Biochemist: The target is a GIY-YIG nuclease family protein from Cytophagales: MPCRVGITTDPAKRKSYWESQVIGLKNWKILASYNAKSKALEHEKRYAERYGCKLSLGGVDGKGSWSVYRFEYLRTKPEKKPKS

The starting antibody Fv, numbered sequentially along each chain: VH: QVQLTESGPGLVAPSQSLSITCTVSGFSLSSYHVHWVRQPPGKGLEWLVVIRYNGSEYYNSALKSRLSISKDNSKSQVFLKMNSLQTDDTAMYYCARDDFSFYWGQGTTLTVSS VL: DIELTQSPATLSVTPGDSVSLSCRASQSILKFLHWYQQKSHESPRLLIKYASILESGIPSRFSGSGSGTDFTLSINSVETEDFGMYFCQQLFSNTTTFGGGTKLEIK

Structural biologist: Every structure and every effect on binding here is a computational prediction rather than a measurement.

Biochemist: What does light F32A do to the interaction with the target?

Structural biologist: It is predicted to loosen it greatly. Light Phe32, in CDR-L1, rests against His43 and Arg46 on a target helix. With alanine, the model finds no reliable pose, which suggests that the lost ring is an important support. The starting design remains the incumbent.

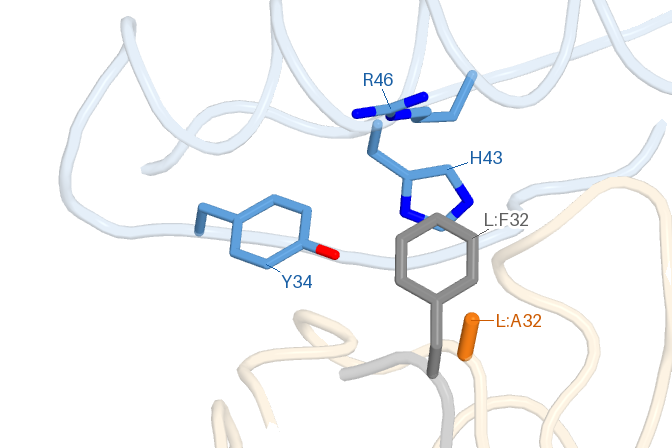
Light F32A beside target Tyr34, His43 and Arg46, with the old side chain gray, the new one orange and target residues blue. Here and below, any dashes link polar atoms that lie close in one sampled model; the text follows the consensus of the predictions, so the two can differ.

Biochemist: Is binding stronger or weaker with heavy Y53F?

Structural biologist: Weaker, by prediction, so the incumbent stays. Heavy Tyr53, in CDR-H2, only grazes target Arg50, Tyr51 and Gly52. Phenylalanine drops the hydroxyl and settles against target Tyr51. That looks harmless, and the contacts do not explain the decline.

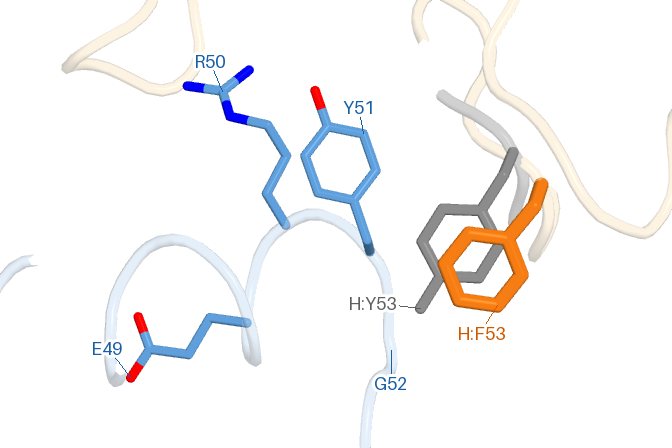
Heavy Y53F near target Glu49, Arg50, Tyr51 and Gly52.

Biochemist: How does heavy D98W with light L30V rank against the incumbent?

Structural biologist: The incumbent is predicted to bind far more strongly. Heavy Asp98, in CDR-H3, hydrogen-bonds to target Tyr51, while light Leu30, in CDR-L1, lies against target Tyr34, Lys39 and Glu42. The variant has no dependable pose. Tryptophan replaces a small acid with a bulky ring and valine shortens the leucine's reach; either could be responsible.

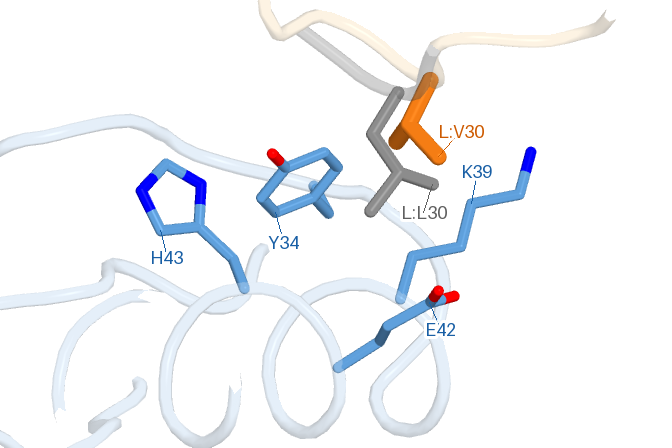
Light L30V near target Tyr34, Lys39, Glu42 and His43, with the variant laid onto the earlier pose.

Biochemist: Should the light F32G variant keep, gain or lose binding?

Structural biologist: It is expected to lose a great deal and is set aside. Glycine leaves no side chain to cover target His43 and Arg46, and no convincing pose emerges. It may also make the loop floppier, though alanine's result suggests that losing the ring is enough.

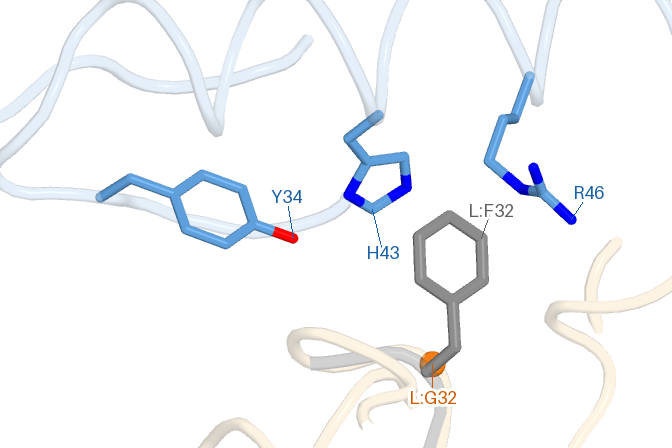
Light F32G beside target Tyr34, His43 and Arg46.

Biochemist: Is binding impaired by light L30W together with light F32G?

Structural biologist: Yes, severely, in the prediction. The packing of light Leu30 and Phe32 gives way to an uncertain pose. A ring at position 30 does not rescue the one missing at 32, but since F32G is so damaging alone, we learn little about L30W itself. Neither change is kept.

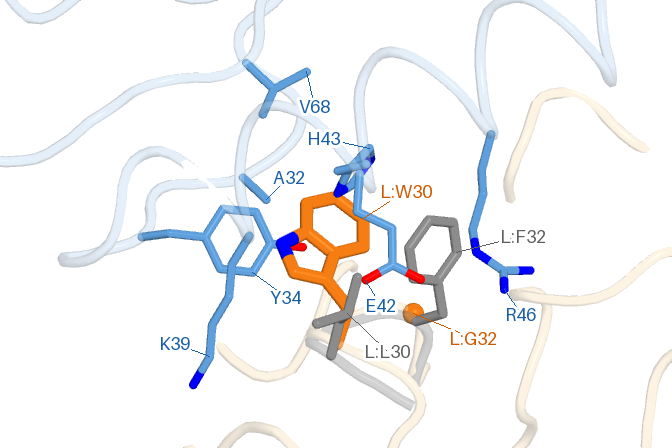
Light L30W and F32G near target Tyr34, Lys39, Glu42, His43 and Arg46, with the variant laid onto the earlier pose.

Biochemist: How does light F32R affect the interaction?

Structural biologist: The model has it loosening sharply, with no trustworthy pose, so phenylalanine stays. Arginine is large, but it trades a flat ring for a flexible, positively charged chain where target His43 and the positive Arg46 lie. Size alone apparently does not satisfy this site.

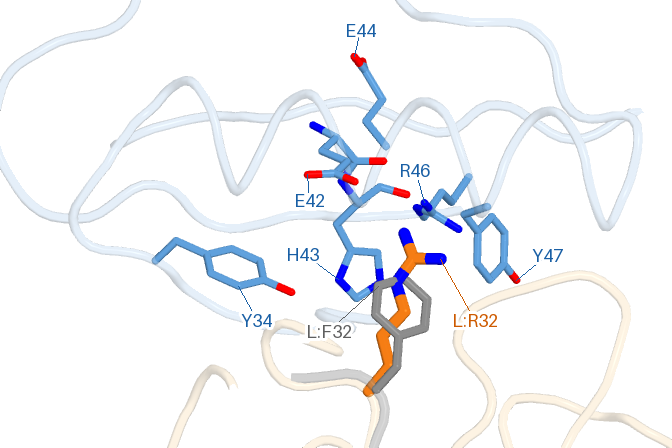
Light F32R near target Glu42, His43, Arg46 and Tyr47, with the variant laid onto the earlier pose.

Biochemist: Stronger or weaker for heavy F100D combined with light Y50W?

Structural biologist: Stronger, as computed, and this becomes the incumbent. Heavy Phe100, in CDR-H3, packs against target Tyr47 and Tyr51, and its backbone hydrogen-bonds to Tyr51. Aspartate instead forms a salt bridge with target Lys29 and a hydrogen bond to Tyr47. In CDR-L2, light Trp50 keeps the tyrosine's contacts with target Leu31 and His43 and extends to Tyr47 and Tyr51.

Target Arg50 also gains a salt bridge from heavy Asp98 and a hydrogen bond from light Thr96, while losing packing from heavy His33. The tryptophan may take over the tyrosine packing as the acid reaches a new charge, but the credit cannot be divided.

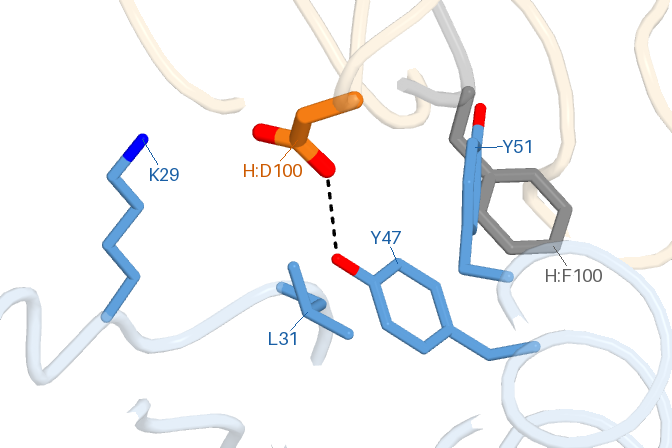
Heavy F100D near target Lys29, Leu31, Tyr47 and Tyr51, with the old binder laid onto the new pose.

Biochemist: Which binds more strongly, the light W50R variant or the incumbent?

Structural biologist: They look equivalent in the model, so tryptophan stays. Arginine gives up packing on target His43, Tyr47 and Tyr51, but still lies against Leu31 and hydrogen-bonds to its backbone. Heavy Asp98 and Asp100 lose their salt bridges, while heavy Arg52 gains one with target Glu49 and heavy Asp99 no longer sits near the like-charged target Glu72. These exchanges plausibly cancel.

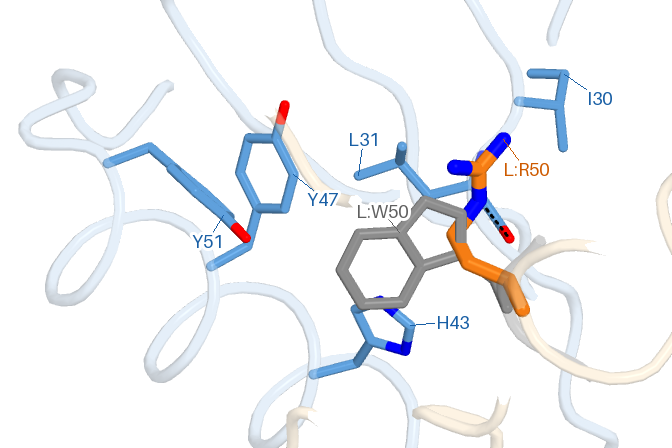
Light W50R beside target Ile30, Leu31, His43, Tyr47 and Tyr51.

Biochemist: Is light W50M expected to keep, gain or lose binding?

Structural biologist: To lose heavily, and it is not adopted. Methionine only brushes target Leu31 and His43. Heavy Asp100 gains a backbone hydrogen bond to target Tyr51 but loses its links to Lys29 and Tyr47, and light Thr96 releases target Arg50. Methionine seems to offer neither tryptophan's broad face nor arginine's compensating hydrogen bond.

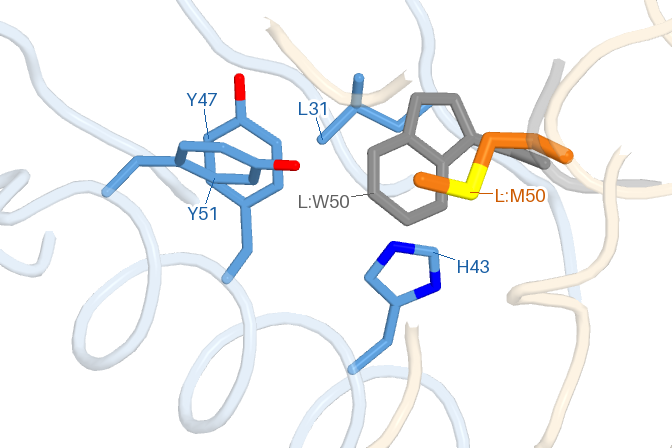
Light W50M beside target Leu31, His43, Tyr47 and Tyr51.

Biochemist: Does heavy D100E impair binding?

Structural biologist: No, predicted binding is enhanced, making this the new incumbent. Glutamate keeps aspartate's salt bridge to target Lys29 and hydrogen bond to Tyr47, and adds a salt bridge to Arg70. It also packs against target Tyr47 and Tyr51 and hydrogen-bonds to Tyr51 through its backbone, as the original phenylalanine does. Heavy Asp99 is no longer close to target Glu72. The extra methylene probably lets the acid reach the basic strand residues while lying along the helix tyrosines.

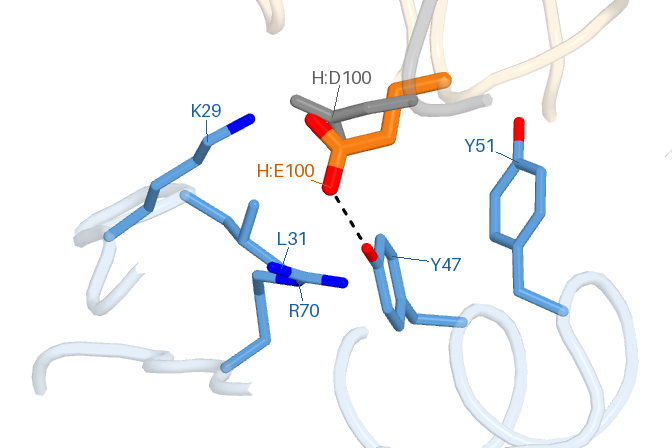
Heavy D100E among target Lys29, Leu31, Tyr47, Tyr51 and Arg70.

Biochemist: What happens to the interaction with light K49F?

Structural biologist: It loosens in the prediction, so lysine stays. Light Lys49 is a framework residue near the like-charged target Lys29. Phenylalanine removes that pairing but makes no consistent target contact. Light Trp50 gains packing on target Tyr51, while heavy Glu100 loses its backbone hydrogen bond there. The ring may be disturbing its neighbours.

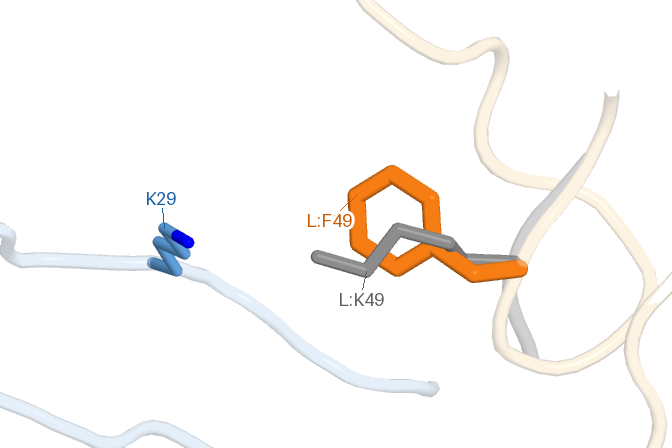
Light K49F near target Lys29.

Biochemist: With light L30Q and light F92Q, is binding stronger or weaker?

Structural biologist: Much weaker, the model says, and the incumbent stands. Light Leu30 by now spans target Tyr34, Lys39, Glu42 and His43; glutamine keeps only Glu42 and adds a hydrogen bond to Arg46. In CDR-L3, light Phe92 packs against target Arg46 and hydrogen-bonds to it through the backbone, whereas glutamine loses that packing and its backbone bonds to Arg50 instead. Polar contacts seem poor payment for the lost nonpolar surface, though neither change is isolated.

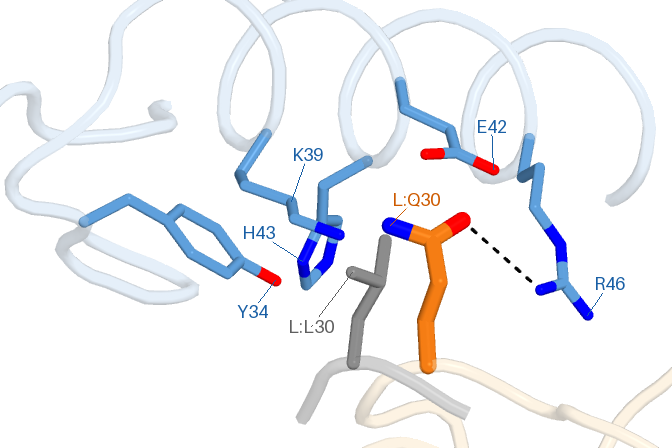
Light L30Q near target Tyr34, Lys39, Glu42, His43 and Arg46.

Biochemist: Where does light F32N with light S93N rank beside the incumbent?

Structural biologist: Far below it in predicted binding, so neither is kept. Light Asn32 has no lasting target contact in place of the ring's hold on His43 and Arg46. Light Asn93, in CDR-L3, retains serine's backbone hydrogen bond to target Arg50. The pose shifts: heavy Glu100 leaves target Lys29 and Tyr47, and heavy Ser30 and Ser31 meet target Met1. Earlier variants make F32N the likelier cause, without clearing S93N.

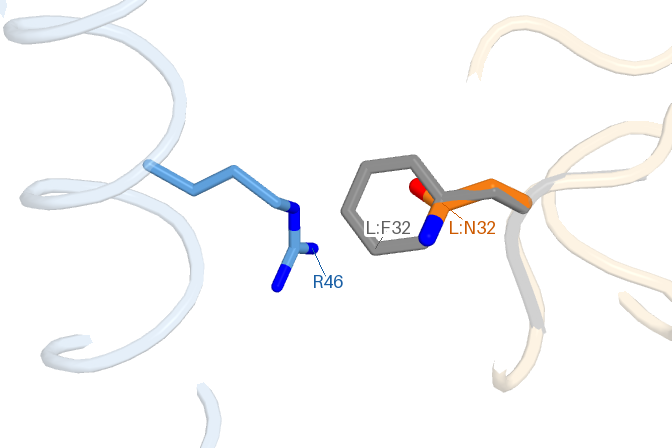
Light F32N near target Arg46, with the old binder laid onto the new pose.

Biochemist: Would light F32W keep, gain or lose binding?

Structural biologist: It is expected to gain, and it becomes the incumbent. Tryptophan preserves the packing on target His43 and Arg46, extends it to Tyr47 and Arg50, and hydrogen-bonds to His43. Heavy Arg52 stops packing against target Arg50. The indole appears to suit this helix by offering both a wider aromatic face and an NH donor.

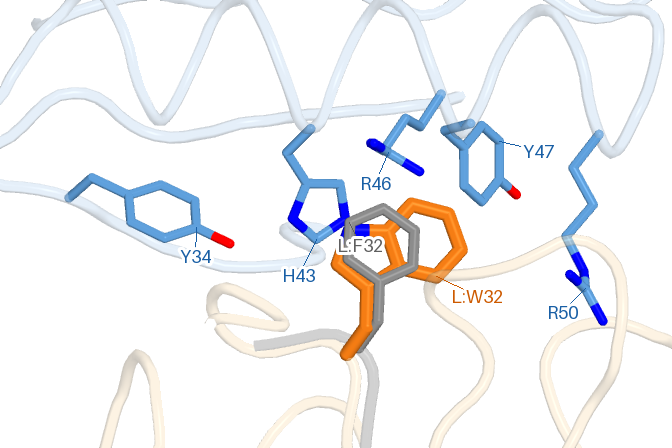
Light F32W beside target Tyr34, His43, Arg46, Tyr47 and Arg50.

Biochemist: Is binding impaired by light K49G?

Structural biologist: No, it is predicted to be preserved, and the incumbent is unchanged. Glycine removes the positive charge near target Lys29 and makes no steady target contact. That repulsion therefore seems to cost little, and the K49F result probably reflects the added ring more than the missing lysine.

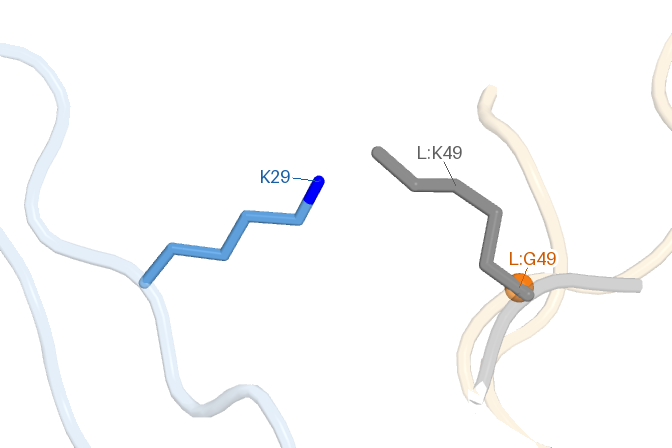
Light K49G near target Lys29.

Biochemist: Which design is best overall?

Structural biologist: The one carrying heavy F100E, light F32W and light Y50W. Its modelled interface is confident, and its predicted binding is far better than the starting design's: VH: QVQLTESGPGLVAPSQSLSITCTVSGFSLSSYHVHWVRQPPGKGLEWLVVIRYNGSEYYNSALKSRLSISKDNSKSQVFLKMNSLQTDDTAMYYCARDDESFYWGQGTTLTVSS VL: DIELTQSPATLSVTPGDSVSLSCRASQSILKWLHWYQQKSHESPRLLIKWASILESGIPSRFSGSGSGTDFTLSINSVETEDFGMYFCQQLFSNTTTFGGGTKLEIK

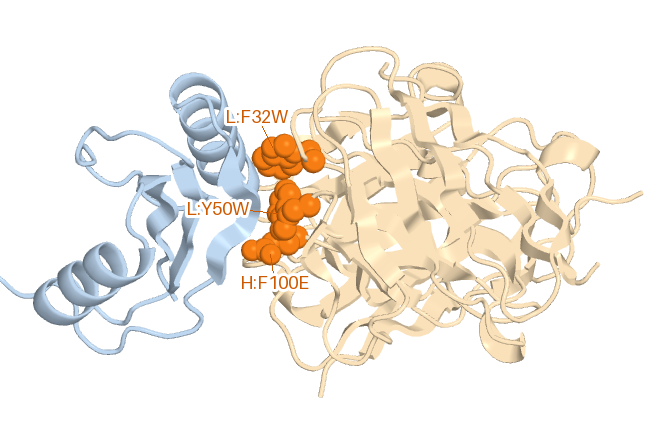
The whole final complex, with the target pale blue, the binder pale orange and side chains that differ from the start as orange spheres.

Biochemist: What does this target want from a binder?

Structural biologist: The predictions favor broad coverage of the helix face bearing target His43, Arg46, Tyr47, Arg50 and Tyr51, with acids meeting the basic residues on and beside it. Light position 32 needs an aromatic ring, preferably tryptophan. Heavy 100 does best with glutamate, long enough to reach target Lys29 and Arg70. Light 50 suits tryptophan against target Leu31, His43 and Tyr47, with arginine a comparable alternative when tried alongside heavy Asp100.

They also support keeping heavy Asp98 against target Arg50 and Tyr51, and the nonpolar light Leu30 and Phe92, though these are only changed in combinations. Light residues 91 to 93 hold target Arg46 and Arg50 through the backbone. The changes to avoid are small or non-aromatic residues at light 32, methionine at light 50, and phenylalanine at light 49 or heavy 53.